Researcher: The target is the RQC P-site tRNA stabilizing factor from Bacillota, or possibly one domain of it.

Target sequence: MRLDKYLKVTRIIKRRTVAKEFTDNGRASINGRVAKSSSDVSIGDVIELHFGEKTMKVKVLNIKETTKKNESEDMYEEI

The starting design is a 76-residue minibinder: SRRQQQRVIRRTRRALRRQARSPKQKAALRKFERMTRKHPVMTRDHVEELMEAMLAAFDSKEILGLMFELLELAMQ

Structure prediction before any mutation:
């Protein structure tokens, strides 16, 4: 699944255009490597998101095509 | 916090006023001022809506960076 879509379906960044701009500005890494909006996300990946001074790290637990809020919270664990 | 958001909002408004030239950019500034006045503490949805308007009107790393700071604060 594309990184920009994963951020949307998990509701970490709800708008696809915002998620795409965020990742393409070098603010996201997958497994320690800078990612782009088209980067592929796999179960077990560690995603780092740089929101200015705060860094959010998430481990990918599951990948689903859902936009339901209660299902998105089971897709990752914030570490 | 409300105080942290207001600090970033003030910085963002100042940058928008400095950089807004075109009618589209000025309209985006007015939207920013309207939404931040209506919602003293903005949600993620509010910030993401403003970010879409800013991306459509501005090509500015400064404005985009300030909007990402707001997004971080709105996620807390």
């Amino acid at each position: 699944m594309r990184l920009d879509k994963y951020l949307k379906v998990t509701r970490i960044i709800k708008r696809r255009t915002v998620a795409k701009e965020f990742t393409d500005n070098g603010r996201a890494s997958i497994n320690g490597r800078v990612a782009k909006s088209s980067s592929d996300v796999s179960i077990g990946d560690v995603i780092e998101l740089h929101f200015g001074e705060k860094t959010m790290k998430v481990k990918v637990l599951n990948i689903k095509e859902t936009t339901k809020k209660n299902e998105s919270e089971d897709m990752y664990e914030e570490i | 916090s409300r105080r942290q958001q207001q600090r970033v909002i003030r910085r963002t408004r100042r940058a928008l006023r400095r950089q807004a030239r075109s009618p589209k950019q000025k309209a985006a500034l007015r939207k920013f001022e309207r939404m931040t006045r209506k919602h003293p503490v903005m949600t993620r949805d509010h910030v993401e809506e403003l970010m879409e308007a800013m991306l459509a009107a501005f090509d500015s790393k400064e404005i985009l960076g300030l909007m990402f700071e707001l997004l971080e604060l709105a996620m807390q």

What is the site like?

Modeller: It combines a positively charged loop carrying target R11, K14 and R15, a helix presenting V18, E21 and F22, and a strand region around F51 and K54. The binder faces it with helices 3 and 4. All structures and binding changes here are computed predictions, not measurements. Each trial makes one mutation in the best design so far, called the parent.

Researcher: What is the expected binding outcome of E49D?

Modeller: Probably unchanged binding. Binder E49, on helix 3, only grazes target R15, and the shorter aspartate does the same. The negative charge is preserved and there seems little contact to lose. The starting design remains the parent.

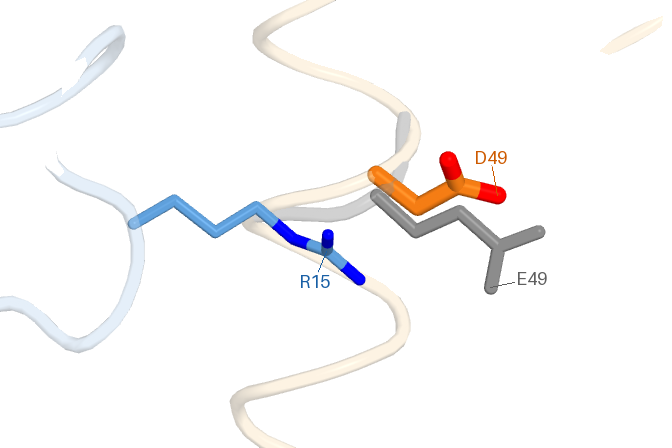
E49D beside target R15, with the old side chain in gray, the new one in orange and target residues in blue. These views use one predicted model apiece and draw its polar contacts as dashes; the description keeps to bonds found in a majority of the models.

Researcher: Would ordering E72M be expected to give me a better binder?

Modeller: No, an equivalent one is predicted, so the parent stays. Binder E72, on helix 4, lies against target F51 and K54 and hydrogen-bonds to the K54 backbone. Methionine keeps the packing but loses the hydrogen bond, while binder E69 comes near the like charge of target E53. A greasier side chain brings no net benefit.

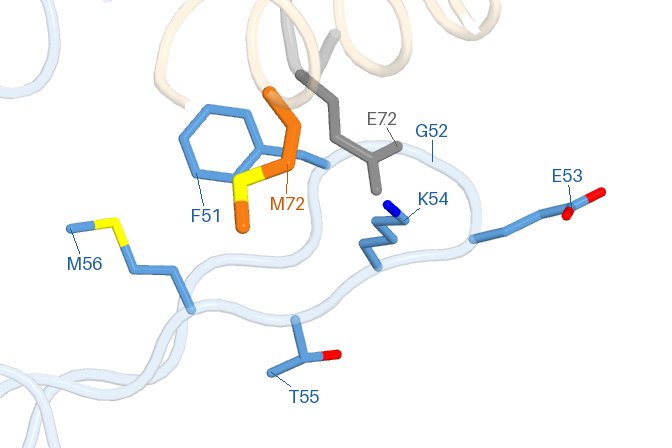
E72M with the target stretch from F51 to M56.

Researcher: What does E72Q do to predicted binding?

Modeller: Nothing notable; it holds steady in the model, and the mutation is left out. Glutamine has about the shape of glutamate without the charge. It still rests on target F51 and K54, but without the backbone hydrogen bond, which suggests that the bond and the charge together add little.

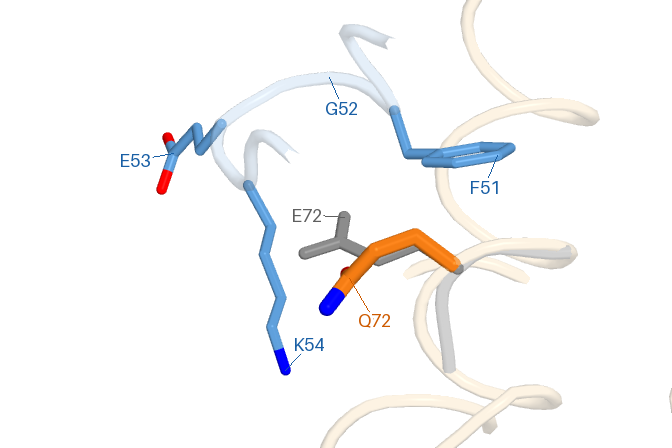
E72Q near target F51, G52, E53 and K54.

Researcher: Does M75V leave the target more firmly bound in the prediction?

Modeller: No, about as firmly as predicted for the parent, which is retained. Binder M75, near the end of helix 4, reaches target F51, whereas the shorter valine makes no lasting contact. Binder R44 also loses its hydrogen bond to the target R11 backbone and its closeness to the like-charged target K14. These changes may be minor or may offset each other.

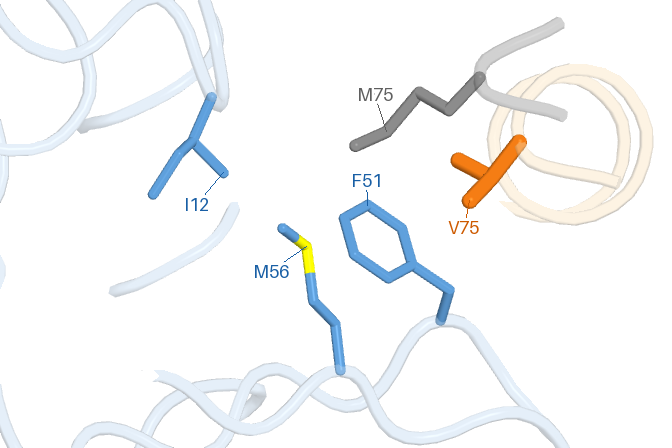
M75V with target I12, F51 and M56.

Researcher: Weaker or stronger in the model: the binder with R44E?

Modeller: Neither; computed binding is about the same. Binder R44, on helix 3, hydrogen-bonds to the backbone of target R11 but puts a positive charge near target K14. Glutamate gives up that bond and forms a salt bridge with K14, plausibly an even trade. The parent keeps its arginine.

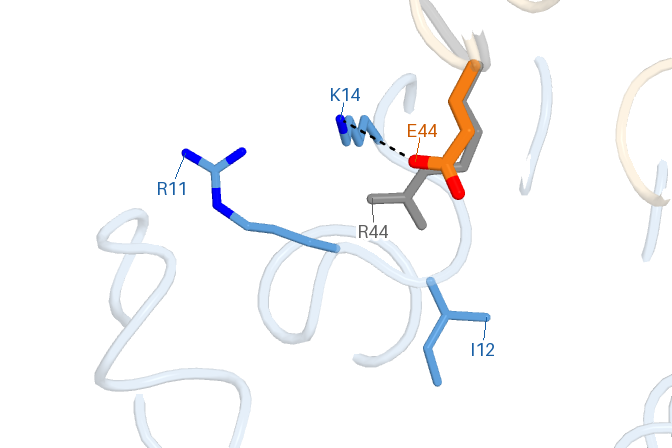
R44E beside target R11, I12 and K14.

Researcher: What outcome is expected from E72G?

Modeller: Greatly improved binding is predicted, and this becomes the parent. The glutamate packed against target F51 and K54 and bonded to the K54 backbone; glycine hardly brushes either residue. Meanwhile, binder F68 gains contact with target E21. Since glutamate, methionine and glutamine fare alike here, my inference is that a long side chain gets in the way, and removing it lets helix 4 settle more favorably against the target.

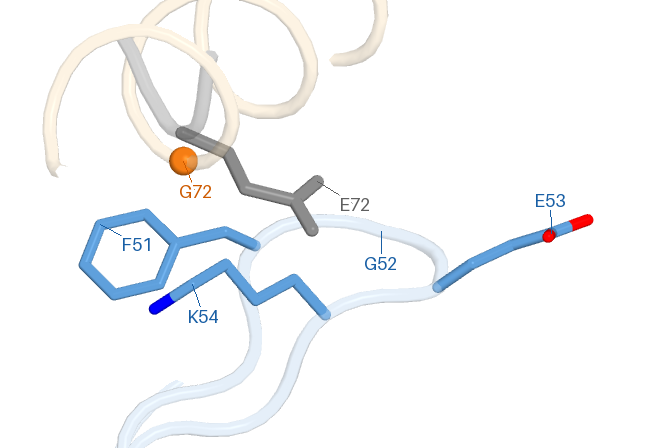
E72G facing target F51, G52, E53 and K54.

Researcher: Would F68M give me a better predicted binder than I have now?

Modeller: No, a much worse one is predicted, so F68 stays. This ring on binder helix 4 lies against target E21, F22 and R27. Methionine holds on to F22 and R27 but loses E21. It is hydrophobic too, but a narrow, flexible chain probably cannot replace a broad, rigid surface next to the target's own aromatic ring.

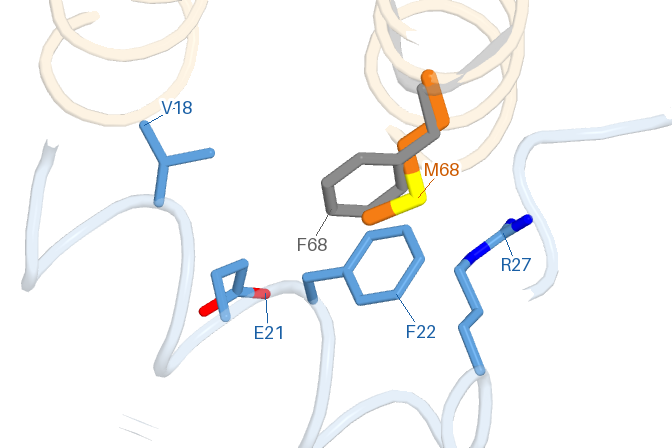
F68M among target V18, E21, F22 and R27.

Researcher: What does M51L do in the model?

Modeller: It strengthens predicted binding and joins E72G in the parent. Binder position 51, on helix 3, sits against target V18 with either side chain, so the contacts alone don't explain the gain. Branched leucine may fit the valine more snugly, and it has less flexibility to give up on binding.

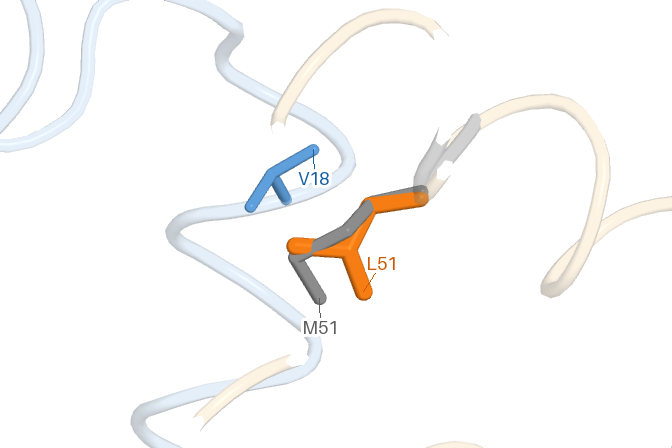
M51L opposite target V18.

Researcher: Is the target expected to be held more firmly with F68T?

Modeller: No, far less firmly by the prediction, and the mutation is dropped. Threonine touches target F22 and R27 but misses E21, which phenylalanine reached. Binder L64 shifts from target E21 to N25, and binder E49 comes to rest on target R15, evidently without compensating. A small, polar side chain probably covers too little of this patch, and threonine is also poorly suited to helices.

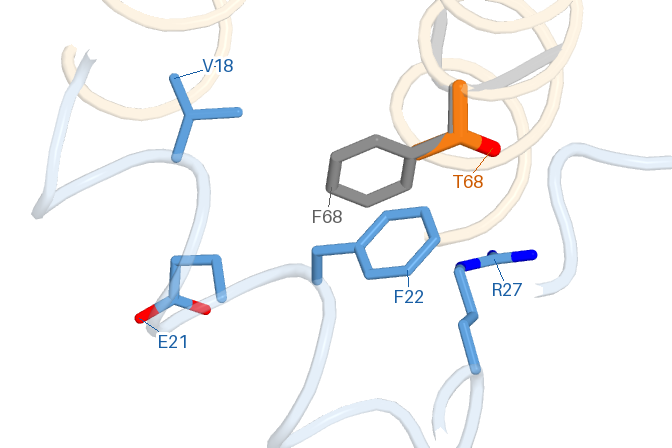
F68T with target V18, E21, F22 and R27.

Researcher: Weaker or stronger, as computed: the binder with L51E?

Modeller: Much weaker in the prediction, so leucine stays. Glutamate still contacts target V18, but it brings a carboxylate to a hydrocarbon side chain. The likely cost is stripping water from a charge that valine can neither neutralize nor hydrogen-bond with. A contact can persist while its chemistry becomes unsuitable.

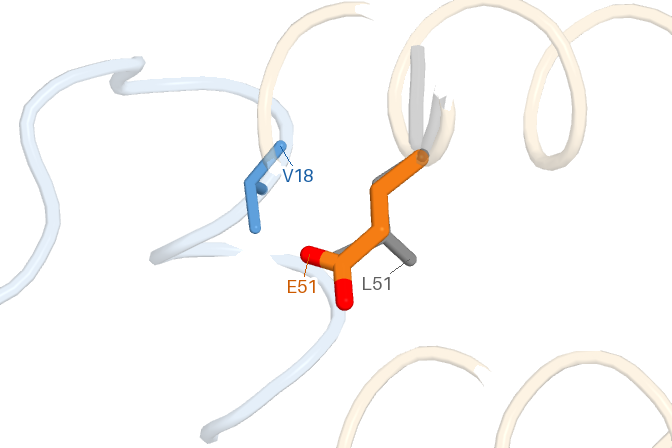
L51E next to target V18.

Researcher: What is the expected outcome of L73K?

Modeller: Probably unchanged binding. Binder L73, on helix 4, has no consistent contact with the target, while lysine forms a salt bridge with target E53. Surface salt bridges often add little because water already satisfies both charges, which may be the case here. It isn't carried forward.

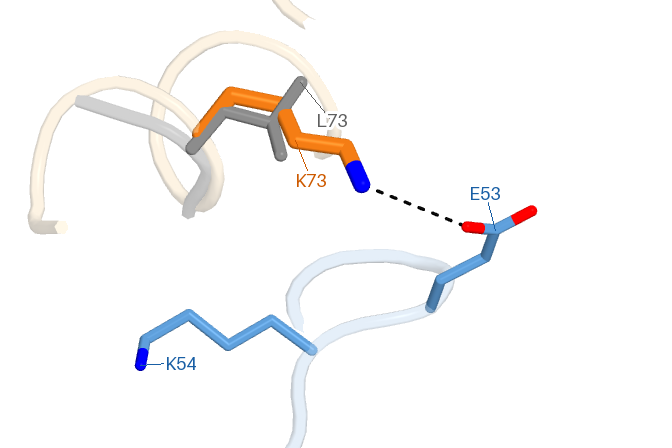
L73K near target E53 and K54.

Researcher: Should I expect a better binder if I order E48W?

Modeller: No, the model predicts a far worse one. Binder E48, on helix 3, nestles against target I13, K14 and R15 and hydrogen-bonds to the backbone of K14 and R15. Tryptophan touches target I13, K14 and V18 but makes neither bond. Its neighbors change too: binder L51 loses target V18, binder L55 moves from target E21 to V18, and binder F68 picks up V18. The bulky ring seems both to remove a polar anchor and to disturb the surrounding packing. E48 is kept.

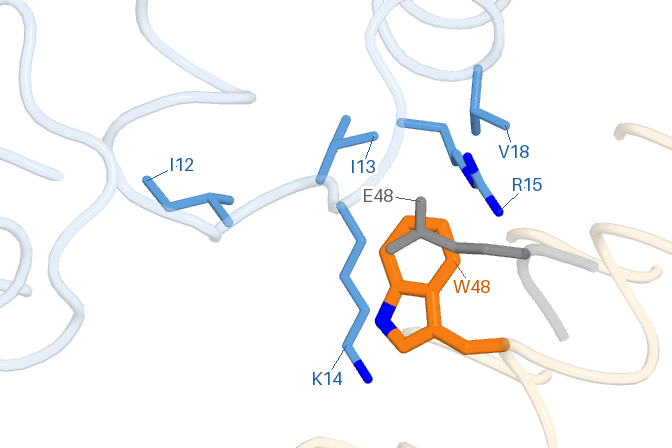
E48W with target I12, I13, K14, R15 and V18.

Researcher: What does R44Q do to computed binding?

Modeller: It strengthens it in the prediction, so the parent now carries E72G, M51L and R44Q. Arginine bonded to the target R11 backbone while sitting near the positive target K14. Glutamine avoids that repulsion and bonds to the target I12 backbone instead, and binder F68 gains contact with target N25. Charge relief alone is an unlikely explanation, because R44E also removed the repulsion with no predicted gain, albeit in an earlier parent. Relieving it while still bonding to the backbone may be what counts.

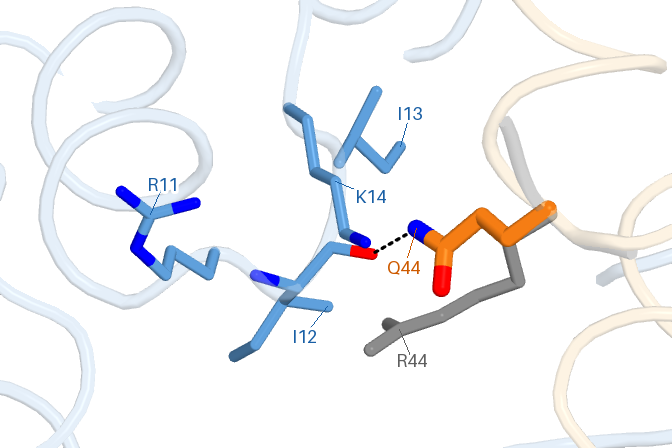
R44Q along target R11, I12, I13 and K14.

Researcher: Does the model have F68V holding the target more firmly than this parent does?

Modeller: No, less firmly in the model, and the parent stands. Binder F68 now spans target E21, F22, N25 and R27. Valine retains F22 and R27 and adds target F51, but lets go of E21 and N25. The added contact apparently doesn't repay the lost coverage of the target helix.

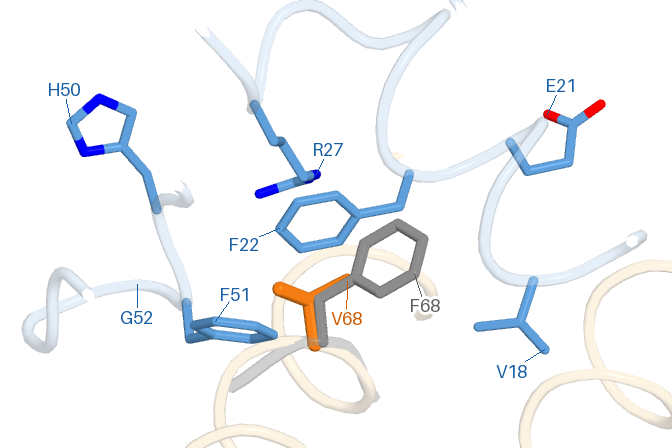
F68V with target residues including E21, F22, R27 and F51.

Researcher: Predicted weaker or stronger: L51E, now in the parent carrying R44Q?

Modeller: Weaker is the prediction, a clear loss though smaller than before. Glutamate again takes leucine's place against target V18, and binder F68 loses target N25. The same mismatch between a charge and a nonpolar surface probably applies, and L51 remains.

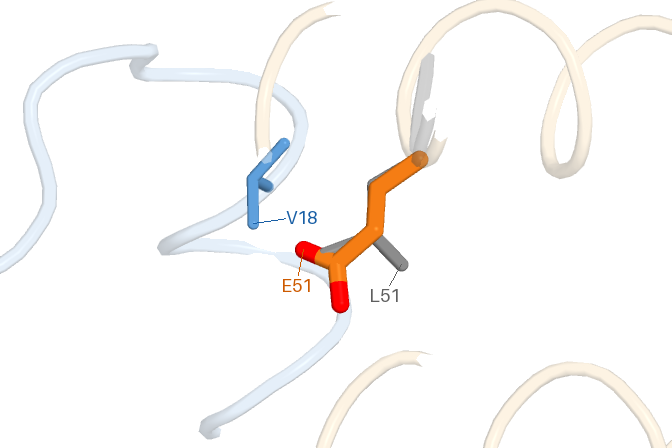
L51E in the parent carrying R44Q, beside target V18.

Researcher: What binding outcome is expected for L51Q?

Modeller: Probably diminished binding, so it isn't adopted. Like leucine, glutamine contacts target V18, but binder F68 again loses target N25. Because glutamine is neutral, charge seems not to be the whole problem at this position. Taken together, the variants suggest that V18 is best met by a nonpolar partner.

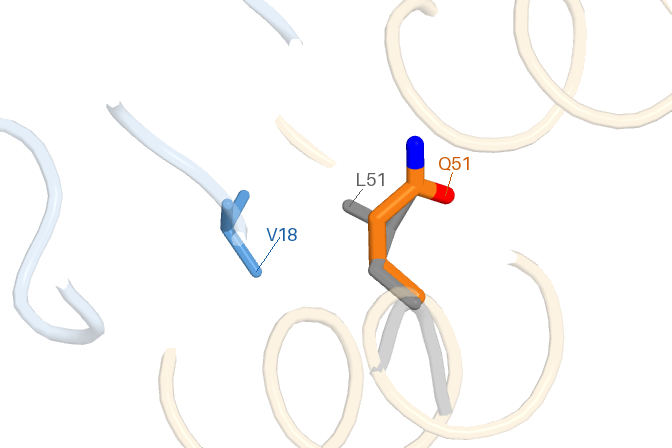
L51Q facing target V18.

Researcher: Would ordering E48D get me a better predicted binder?

Modeller: No, a much worse one is expected, and glutamate stays. In this parent, binder E48 touches target I13, K14, R15 and V18 and bonds to the backbone of K14 and R15. Aspartate keeps only the K14 backbone bond and the packing against R15, while binder F68 loses target N25. The charge is identical, so reach is the likely issue: one methylene shorter, the carboxylate cannot engage the loop as fully.

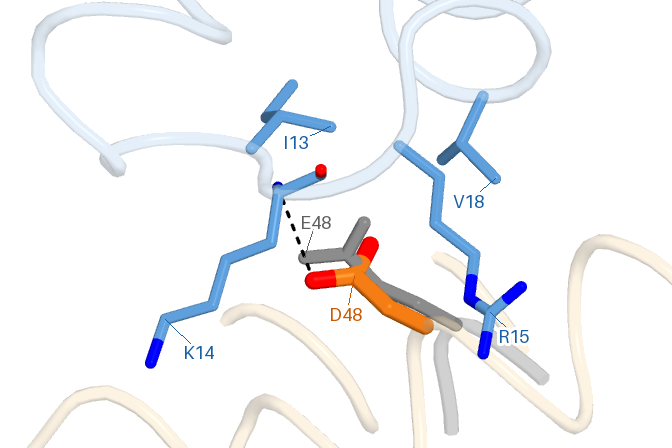
E48D with target I13, K14, R15 and V18.

Researcher: What does M75E do to modelled binding?

Modeller: Nothing notable; predicted binding holds steady, and the parent is unchanged. Binder M75 now rests on target I12 and F51, whereas glutamate finds no stable partner. Binder Q76 loses target K54, and binder Q44 gains a hydrogen bond to the target R11 backbone. As with M75V, the methionine's packing appears dispensable.

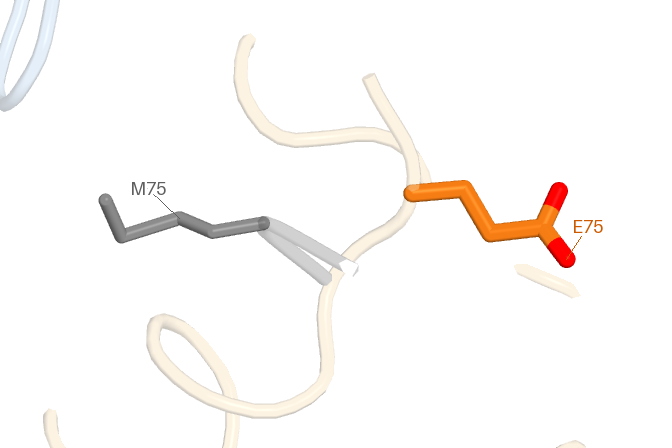
M75E, with the old binder laid onto the new pose and no target residue close enough to be drawn.

Researcher: Is F68L predicted to leave the target more firmly bound?

Modeller: No, it is predicted to hold less firmly, so phenylalanine is retained. Leucine keeps target F22 and R27 but gives up E21 and N25, although binder L64 picks up N25. Even a sizeable aliphatic side chain seems unable to cover what the flat ring does.

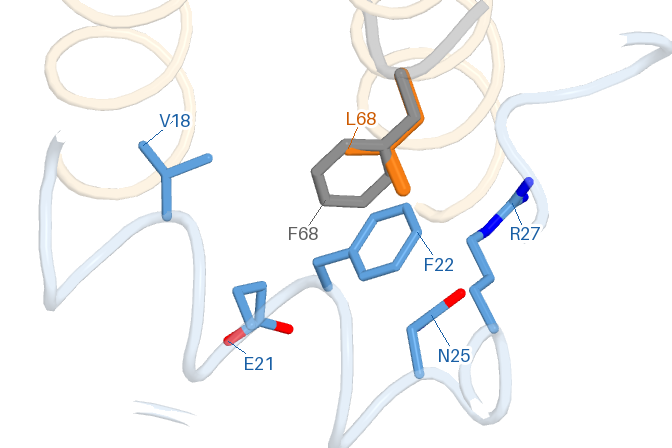
F68L among target V18, E21, F22, N25 and R27.

Researcher: Which design ranks best overall?

Modeller: The one carrying R44Q, M51L and E72G. It is predicted to bind far better than the start, and its interface is modelled with confidence.

Its sequence: SRRQQQRVIRRTRRALRRQARSPKQKAALRKFERMTRKHPVMTQDHVEELLEAMLAAFDSKEILGLMFELLGLAMQ

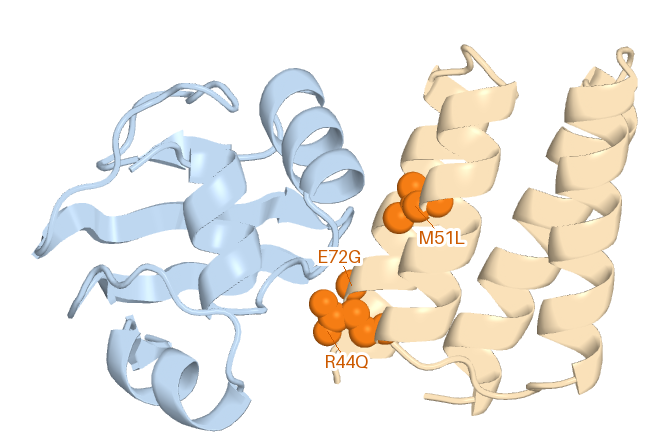
The whole final complex, with the target in pale blue, the binder in pale orange and the changes R44Q, M51L and E72G as orange spheres.

Researcher: So what does this target want from a binder?

Modeller: The predictions favor an interface carried by binder positions 48, 51 and 68. At 48 they favor glutamate, which reaches the backbone of target K14 and R15; both shorter aspartate and bulky tryptophan cost heavily. At 51 they favor leucine against target V18, ahead of methionine, and argue against glutamate or glutamine. At 68 they favor phenylalanine spread across target E21, F22, N25 and R27. Methionine, threonine, valine and leucine all lose the E21 contact and rank lower.

Around that core, the predictions favor glycine over a long side chain at binder position 72, opposite target F51 and K54, and a neutral, backbone-bonding glutamine at 44 beside the positive loop. Binder D45 and E52 form modelled salt bridges with target K14 and R15, respectively, though no trial tests their worth. The mutations tried at binder positions 49, 73 and 75 make little predicted difference, and neither R44E nor L73K gains from its added salt bridge. On this site, the predictions reward side-chain fit more than extra charge pairs.